# Binder substitutions against Enhancer of rudimentary homolog

The target was Enhancer of rudimentary homolog, from Parachela.

Target sequence: MAHTILLLQTTANPASRTYCDYETEDECLEGICRIFELNLRKSMPGEGSITYDIRDLYDFIDRLEDISIMVSQEPKGSPLYLPRGKQFIKEAIYELLLRVRNKQ

Starting binder sequence: DTTYKVEADNFTITVEVDDDDPKDVEVEVEDKDGKRTFEVEVEVEDDEVTVTLTITDNENGDEVEIFKEFELQPGMSLPEAILAQLFWYIR

A model of the two together, with the target as the first chain:
């Protein structure tokens, strides 16, 4: 079972640290997008559709105090996690969004 | 025993869980370049987890002790929680 652990610290206050797990890397990346979109909704009127440039998402990630994902590599044997930082997360989200667009 | 591991560029974290007692864990942290020494103790009482992490700078002998207490969240396993908490302090 490949699963992914998200570690997130939104502000300099250590009390803002959270972690949660997801069944897959893609689900984790989608979760990060949802966090960003919720943040956008707080700054926008109404409940209309949300549009944004990928650079807005990248800026959001850069403003986080810290973010990492730990991606499982060997789900059948002893669990082995490889940690990934902001740059990996940005690139992986871009690739995910391309896959979603190409399937439409 | 079941082994959970984080493999980063400069360090590894290994959590071994006793198959018969999942609250009985042993934790090892290794610095790959040998610049730091780590000592970790984990104590579990019900759902309260206490992690004591001692970091020694091998060049000058300076030592920092970090004490973290947390409640194990529903849906997150003990070894995963330990890995997540230690990762914040070690990298």
């Amino acid at each position: 079972m490949a699963h992914t652990i998200l570690l997130l610290q939104t502000t300099a206050n250590p009390a803002s640290r959270t972690y949660c797990d997801y069944e897959t890397e893609d689900e984790c990346l989608e979760g990060i997008c949802r966090i960003f979109e919720l943040n956008l909704r707080k700054s926008m009127p109404g409940e209309g559709s949300i549009t944004y440039d990928i650079r807005d998402l990248y800026d959001f990630i850069d403003r986080l105090e810290d973010i990492s994902i730990m991606v499982s590599q060997e789900p059948k044997g002893s669990p082995l996690y490889l940690p990934r930082g902001k740059q990996f997360i940005k690139e992986a989200i871009y690739e995910l969004l391309l896959r979603v667009r190409n399937k439409q | 025993d079941t082994t959970y591991k984080v493999e980063a560029d400069n360090f590894t974290i290994t959590v071994e869980v006793d198959d018969d007692d999942p609250k009985d864990v042993e934790v090892e942290v290794e610095d790959k370049d040998g610049k730091r020494t780590f000592e970790v103790e984990v104590e579990v009482e019900d759902d309260e987890v206490t992690v004591t992490l001692t970091i020694t700078d091998n060049e000058n002998g300076d030592e920092v002790e970090i004490f973290k207490e947390f409640e194990l969240q529903p849906g997150m396993s003990l070894p995963e929680a330990i890995l997540a908490q230690l990762f914040w302090y070690i990298r």

All structures and binding outcomes here are in silico predictions, computed rather than measured.

## 1. p.Trp88Leu

Trp88, in the binder's helix, lay against target Leu7, Leu8, Gln9, Arg17 and Asp66. For the p.Trp88Leu variant, predicted affinity declined relative to the parent sequence, here the starting binder, and the substitution was dropped. Leucine reached only target Leu7 and Arg17, and binder Ala84 lost contact with Leu7. The smaller side chain probably could not cover the surface spanned by the indole ring.

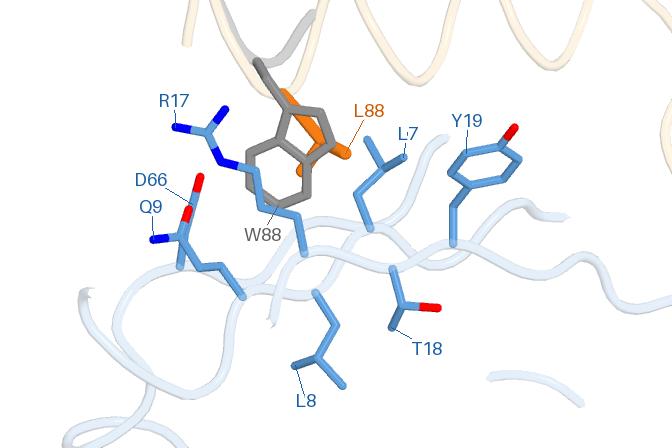
Close-up of p.Trp88Leu near target Leu7, Gln9, Arg17 and Asp66, with the old side chain gray, the new one orange and target residues blue. Throughout, dashed lines are the polar contacts of just the one model drawn; the description keeps to bonds found in a majority of the models.

## 2. p.Lys5Arg

Lys5, in the binder's first strand, formed backbone hydrogen bonds with target Pro79 and Tyr81 and rested on target Leu80. With p.Lys5Arg in place, computed affinity was essentially unchanged, and the parent sequence stayed. Arginine kept these contacts, though binder Glu7 slipped off target Leu82. Another long, positive side chain apparently served equally well where the hydrogen bonds came from the main chain.

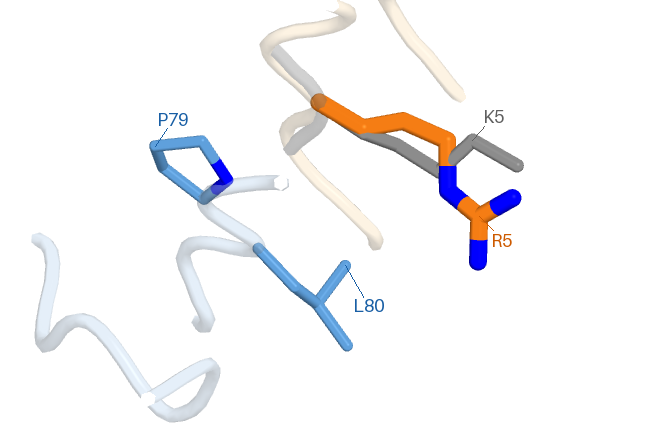
p.Lys5Arg beside target Pro79 and Leu80.

## 3. p.Ala81Arg, p.Phe87Trp and p.Arg91Glu

In the binder's helix, Ala81 touched target Tyr19, and Phe87 touched target Leu7 and Pro83. The terminal Arg91 formed a salt bridge with target Asp66 and a hydrogen bond with target Ser68. Compared with the parent sequence, this variant was predicted to reduce affinity and was discarded.

Arg81 kept Tyr19 and Trp87 added target Met70, but Glu91 made no lasting contact, and binder Met76 lost target Tyr19 and Cys20. Reversing the charge that paired with Asp66 was a plausible cause, though it was not tested alone.

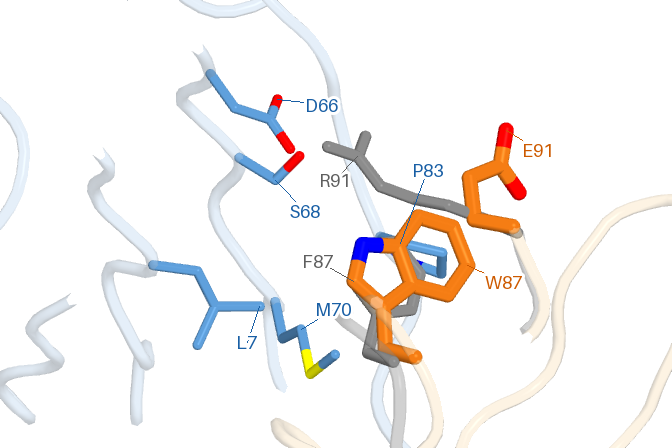
p.Phe87Trp and p.Arg91Glu with target Leu7, Asp66, Ser68, Met70 and Pro83.

## 4. p.Gly75Leu

Gly75, in a binder loop, only grazed target Asp21. The prediction flagged p.Gly75Leu as likely neutral for affinity, and it was not adopted. Leucine also just brushed Asp21, suggesting that its added bulk found little to pack against.

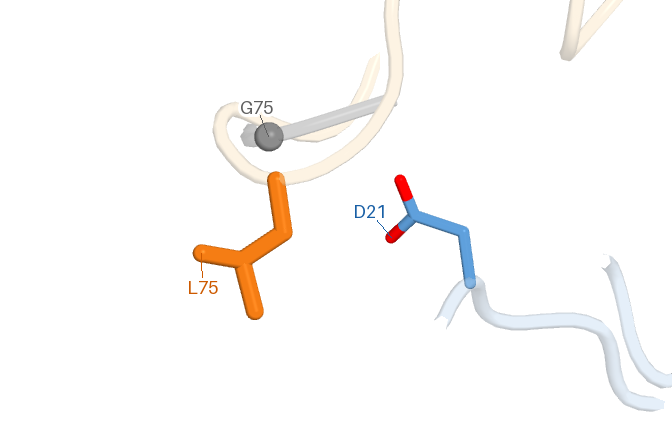
p.Gly75Leu near target Asp21.

## 5. p.Glu80Asp, p.Ala84Ile and p.Phe87Gln

Binder Glu80 touched target His3 and Ile5, hydrogen-bonded to target Tyr81 and sat near the like charge of target Asp21. Further along the helix, Ala84 met target Leu7 and Tyr19, and Phe87 met target Leu7 and Pro83. For this variant, predicted affinity fell steeply, and the parent sequence was retained.

No reliable bound arrangement emerged, so contacts could not explain the loss. Crowding by isoleucine, or a polar glutamine on a hydrophobic patch, may have contributed.

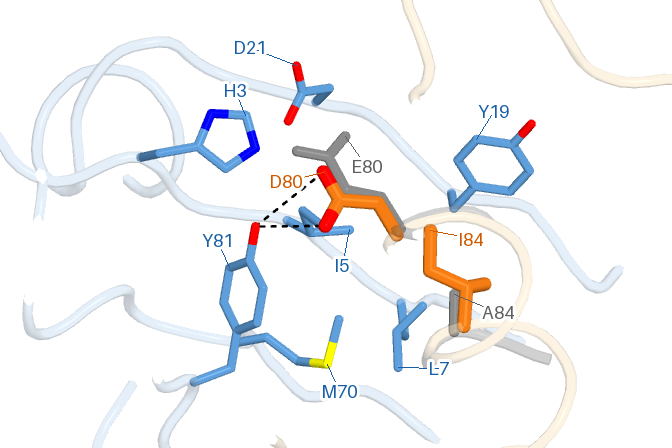
p.Glu80Asp and p.Ala84Ile with target His3, Ile5, Leu7, Tyr19, Asp21 and Tyr81.

## 6. p.Met76Pro, p.Glu80Pro and p.Gln85Lys

The binder's loop residue Met76 lay across target Tyr19, Cys20 and Asp21. Glu80 contacted target His3, Ile5 and Tyr81, close to Asp21, while Gln85 skimmed Tyr19. Once all three substitutions were present, computed affinity was about the same, and none was carried forward.

Pro76 had no stable contact, and binder Ala84 lost target Leu7. Pro80 kept His3 and Ile5, shedding both the Tyr81 hydrogen bond and the charge near Asp21, and Lys85 settled on Tyr19. Gains and losses may have cancelled.

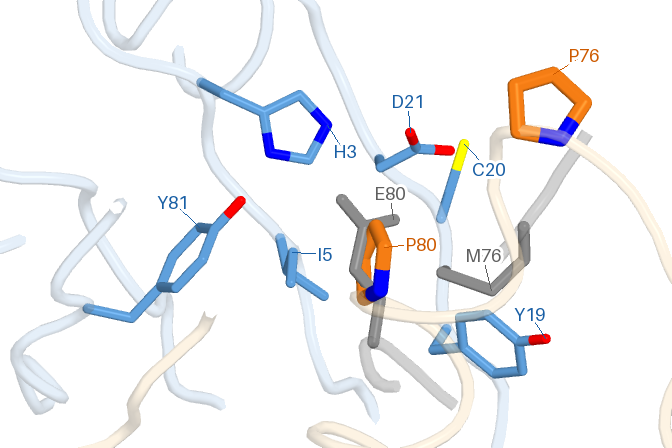
p.Glu80Pro and p.Met76Pro with target His3, Ile5, Tyr19, Cys20, Asp21 and Tyr81.

## 7. p.Lys5Trp, p.Gly75Met and p.Ala84Leu

Binder Lys5 paired with the target backbone and touched target Leu80, Gly75 grazed target Asp21, and Ala84 met target Leu7 and Tyr19. Relative to the parent sequence, the combination was predicted to weaken binding and was set aside.

Each new residue kept its predecessor's contacts, but others shifted. Binder Val6, Met76 and Glu80 lost target Met70, Cys20 and Ile5, respectively, while Met76 gained Ile5 and Glu80 packed against target Tyr81. The added bulk, perhaps at position 84, may have nudged the helix.

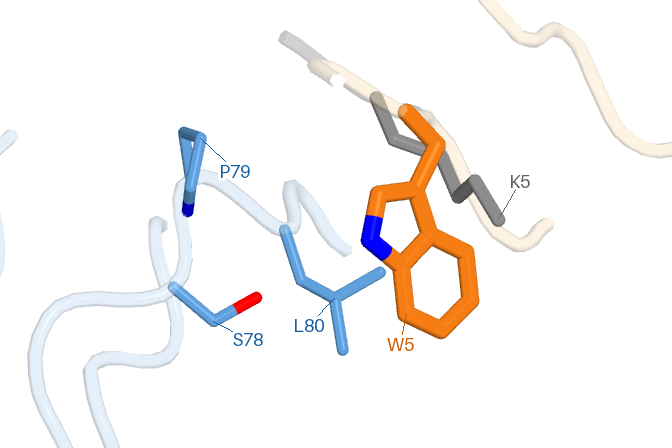
p.Lys5Trp beside target Ser78, Pro79 and Leu80.

## 8. p.Lys5Glu, p.Val6Ala and p.Phe87Leu

Binder Lys5 rested on target Leu80. Its neighbor Val6 touched target Met70 and Pro83, and Phe87 touched target Leu7 and Pro83. The prediction flagged a large affinity loss, and the variant was dropped. The binder could not be placed with confidence, leaving no contacts to interpret. Shrinking both side chains around Pro83 might have hollowed out the interface, but the charge reversal could also have mattered.

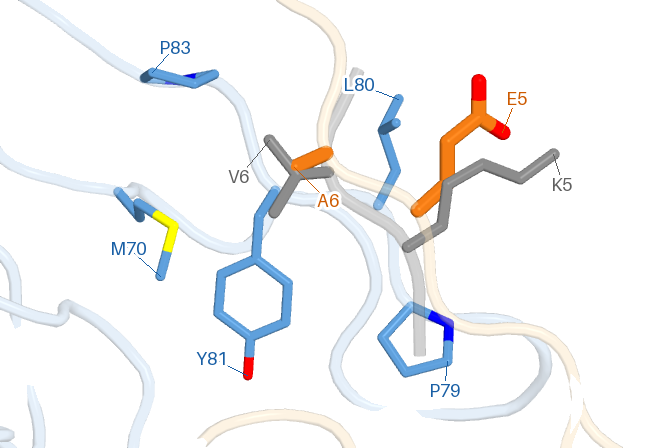
p.Lys5Glu and p.Val6Ala with target Met70, Pro79, Leu80, Tyr81 and Pro83.

## 9. p.Glu7Val, p.Trp88Tyr and p.Arg91Asn

Binder Glu7 made a backbone hydrogen bond with target Tyr81 and touched target Leu82. Trp88 covered the patch around target Leu7 and Arg17, and Arg91 bonded to target Asp66 and Ser68. For this variant, modelled affinity declined, so the parent sequence stood.

Val7 kept the backbone bond and traded Leu82 for target Leu80. Tyr88 touched only Arg17, and Asn91 held no steady contact. The reduced contact at the binder's C-terminal end was the likeliest explanation, although no substitution was isolated.

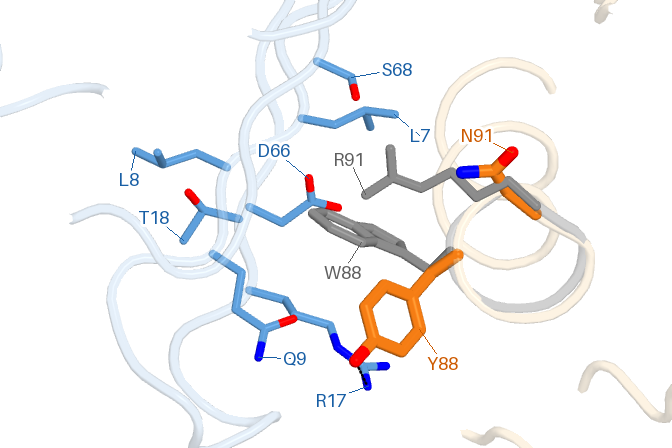
p.Trp88Tyr and p.Arg91Asn with target Leu7, Gln9, Arg17, Asp66 and Ser68.

## 10. p.Val6Phe

Val6, in the binder's first strand, sat against target Met70 and Pro83. With p.Val6Phe in the sequence, predicted affinity was lower, and valine was retained.

Phenylalanine added target Tyr81, while binder Glu80 packed against Tyr81 and Phe87 reached target Ser68. However, binder Glu7, Met76 and Ala81 lost target Leu82, Cys20 and Tyr19, respectively. The ring probably wedged the surfaces apart, gaining contact locally at the expense of the wider fit.

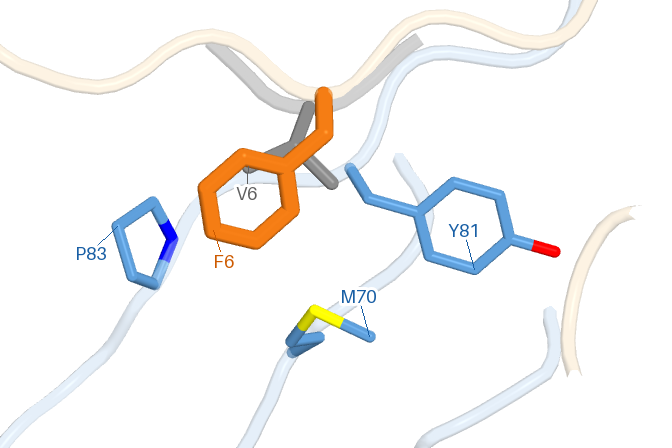
p.Val6Phe with target Met70, Tyr81 and Pro83.

## 11. p.Phe70Tyr

Phe70, in the binder's sixth strand, made only glancing contact with target Tyr19. Compared with the parent sequence, p.Phe70Tyr was predicted to preserve affinity, and it was not kept. Tyrosine remained just as peripheral, its hydroxyl apparently finding no partner on the target.

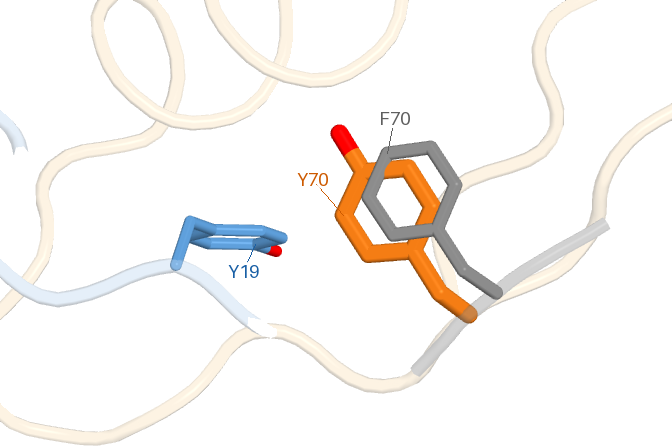
p.Phe70Tyr near target Tyr19.

## 12. p.Trp88Glu

Binder Trp88 spanned target Leu7, Leu8, Gln9, Arg17 and Asp66. The prediction flagged p.Trp88Glu for an affinity loss, and tryptophan stayed. Glutamate touched only Leu7 and brought a negative charge near Asp66, while binder Ala84 lost Leu7. Since neutral leucine had also fared worse, lost coverage was probably the shared problem, with repulsion a possible extra cost.

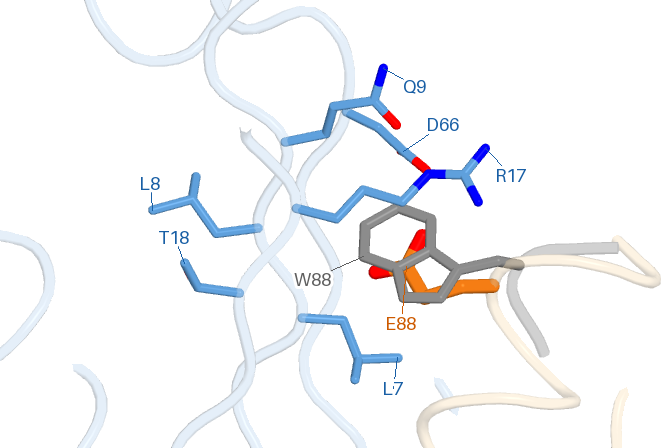
p.Trp88Glu with target Leu7, Leu8, Gln9, Arg17 and Asp66.

## 13. p.Glu80Pro

Glu80, in the binder's helix, touched target His3 and Ile5 and hydrogen-bonded to target Tyr81, with its carboxylate near target Asp21. For the p.Glu80Pro variant, predicted affinity improved, and it became the parent sequence.

Proline kept His3 and Ile5, and binder Met76 exchanged target Cys20 for Ile5. Removing the repulsion with Asp21 probably outweighed losing the hydrogen bond, and the compact ring may have suited Ile5. In variant 6, the accompanying substitutions had apparently masked this benefit.

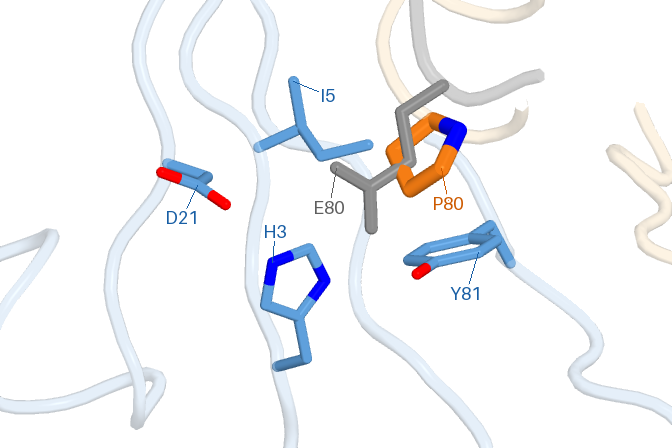
p.Glu80Pro with target His3, Ile5, Asp21 and Tyr81.

## 14. p.Thr3Asp, p.Lys5Glu and p.Phe87Leu

In the new parent sequence, Thr3 made a backbone hydrogen bond to target Ser78, Lys5 paired with target Pro79 and Tyr81, and Phe87 touched target Leu7, Met70 and Pro83. Once these substitutions were in, computed affinity was far lower, and they were discarded.

Glu5 kept its contacts, but Asp3 lost the hydrogen bond and Leu87 lost Pro83. Binder Ala8 gained Pro83, while Val6, Met76 and Ala84 lost target Met70, Ile5 and Leu7, respectively. Strand and helix both seemed to loosen. Variant 8 had also combined Glu5 with Leu87, so their effects remained entangled.

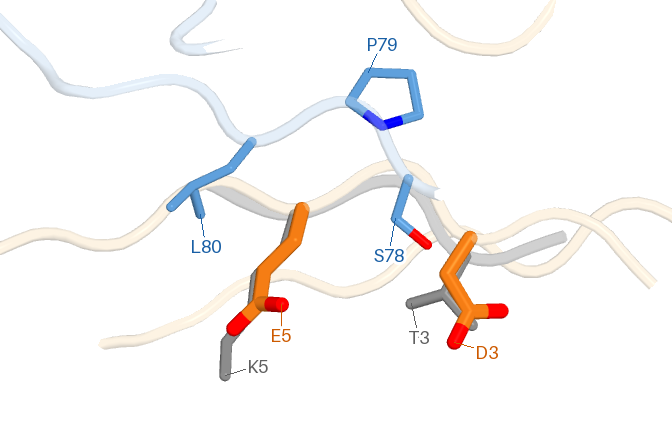
p.Lys5Glu and p.Thr3Asp beside target Ser78, Pro79 and Leu80.

## 15. p.Glu7Pro, p.Ala8Val and p.Ala84Leu

Binder Glu7 hydrogen-bonded to the backbone of target Tyr81 and touched target Leu82. Ala8, in the following loop, brushed target Pro83, and Ala84 met target Leu7 and Tyr19. Against the parent sequence, this variant was predicted to reduce affinity sharply and was dropped.

No trustworthy complex was obtained, so the cause was uncertain. Proline lacks a backbone amide hydrogen and could have broken the strand pairing, while leucine may have crowded position 84.

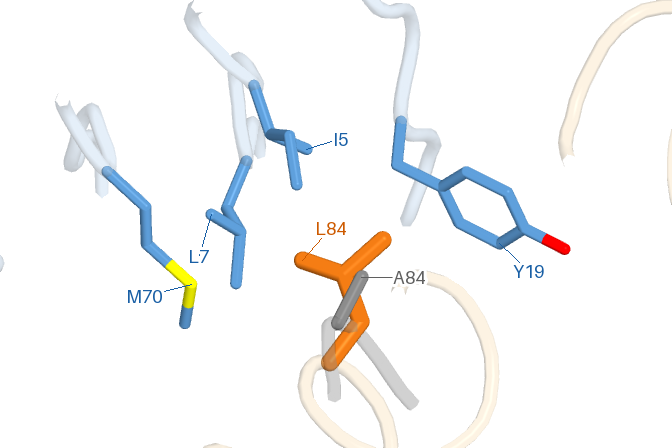
p.Ala84Leu with target Ile5, Leu7, Tyr19 and Met70.

## 16. p.Thr3Ser, p.Val6Ile and p.Ala8Leu

Binder Thr3 hydrogen-bonded to target Ser78, Val6 touched target Met70 and Pro83, and Ala8 lay at the edge of Pro83. The prediction flagged a large drop in affinity, and the parent sequence remained.

Ser3 lost the hydrogen bond. Ile6 added target Tyr81, Leu8 pressed on Pro83, and binder Phe87 reached target Ser68. These contacts did not readily explain so large a loss, although the resemblance to p.Val6Phe suggested overpacking.

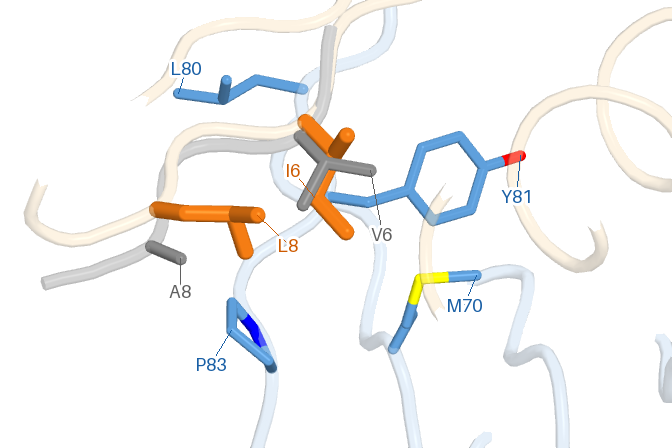
p.Val6Ile and p.Ala8Leu with target Met70, Leu80, Tyr81 and Pro83.

## 17. p.Gln73Arg, p.Gly75Tyr and p.Ile90Val

The binder's loop residue Gln73 lay against target Tyr19 and hydrogen-bonded to its backbone. Neither Gly75 nor the helix residue Ile90 had a steady target contact. For this variant, predicted affinity rose, and all three substitutions entered the parent sequence.

Arg73 kept both interactions with Tyr19 and added a hydrogen bond to target Thr18. Tyr75 grazed target Asp21, Val90 stayed clear, and binder Met76 lost target Ile5. Arginine's longer reach was a plausible source of the gain, but it was not tested alone.

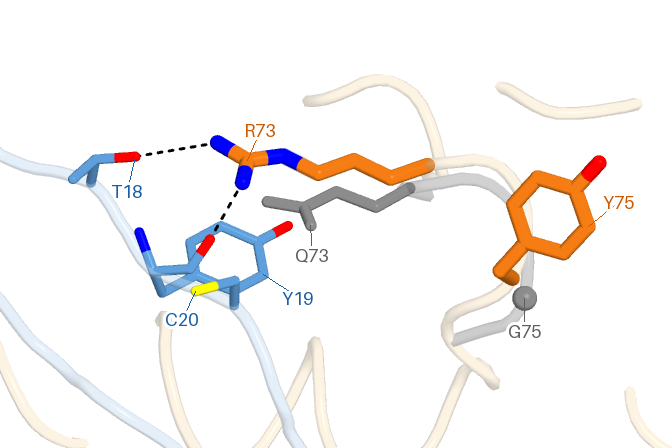
p.Gln73Arg and p.Gly75Tyr with target Thr18, Tyr19 and Cys20.

## 18. p.Ala8Ser, p.Glu71Pro and p.Phe87Met

Binder Ala8 now rested on target Pro83, Glu71 in the sixth strand had no stable target contact, and Phe87 touched target Leu7, Met70 and Pro83. With these substitutions, computed affinity was higher, and the variant became the parent sequence.

Met87 kept phenylalanine's partners, Ser8 only skimmed Pro83, Pro71 stayed off the target, and binder Ala84 lost Leu7. The contacts did not explain the gain. Flexible methionine may have fitted the hydrophobic patch better, or proline may have stiffened the binder.

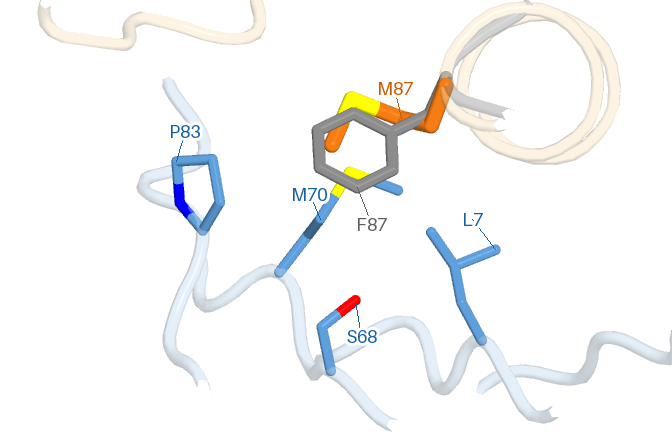
p.Phe87Met with target Leu7, Ser68, Met70 and Pro83.

## 19. p.Lys5Glu, p.Arg73Leu and p.Met76Gln

Binder Lys5 paired with target Pro79 and Tyr81 and touched target Leu80. Arg73 lay against target Tyr19 and bonded to its backbone, while Met76 covered target Tyr19, Cys20 and Asp21. Compared with the parent sequence, this variant was predicted to reduce affinity and was not adopted.

Glu5 kept its contacts, but Leu73 lost hold of the target, Gln76 made only a hydrogen bond to Tyr19, and binder Gln85 lost that residue. Thinner packing around Tyr19 probably contributed, although a cost from Glu5 could not be excluded.

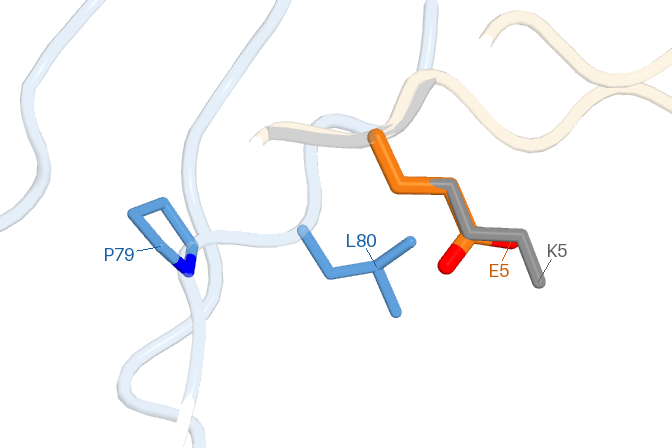
p.Lys5Glu beside target Pro79 and Leu80.

## The resulting design

Variant 18 was the best overall, carrying p.Ala8Ser, p.Glu71Pro, p.Gln73Arg, p.Gly75Tyr, p.Glu80Pro, p.Phe87Met and p.Ile90Val. It was predicted to bind far better than the starting binder, with a confidently modelled interface.

Final binder sequence: DTTYKVESDNFTITVEVDDDDPKDVEVEVEDKDGKRTFEVEVEVEDDEVTVTLTITDNENGDEVEIFKEFPLRPYMSLPPAILAQLMWYVR

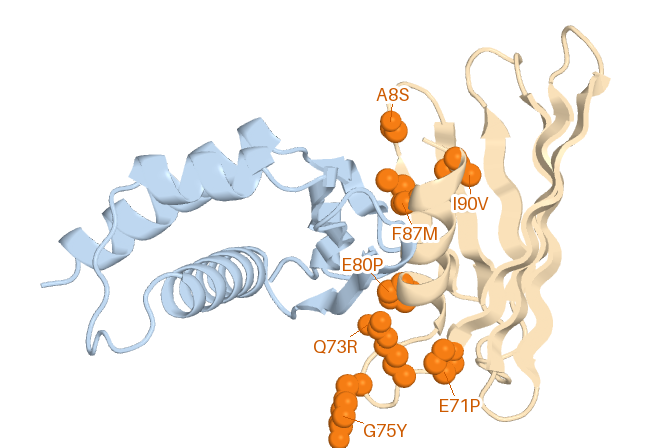
The final complex, with the target pale blue, the binder pale orange and side chains that differ from the start as orange spheres.

## What the predictions favored against this target

The predictions favored a binder strand pairing with target Pro79 and Tyr81 through the backbone of positions 5 and 7. Lysine and arginine served equally at 5. Valine suited position 6, against target Met70 and Pro83, where phenylalanine was worse.

On the binder's helix, they favored tryptophan at 88 to cover the patch around target Leu7 and Arg17, and compact, uncharged proline at 80 against target His3 and Ile5. Evidence from combined substitutions also supported a small residue at 84, methionine or phenylalanine at 87, and arginine at 91 for target Asp66 and Ser68. In the loop, the best design held target Tyr19 with a long hydrogen-bond donor at 73 and methionine at 76.

The predictions disfavored acidic side chains near target Asp21 or Asp66, smaller residues at binder position 88, and extra bulk at 6. Proline at 7, glutamate at 5, and leucine at 84 or 87 appeared only in combinations with weaker predicted binding, making them suspect but individually untested.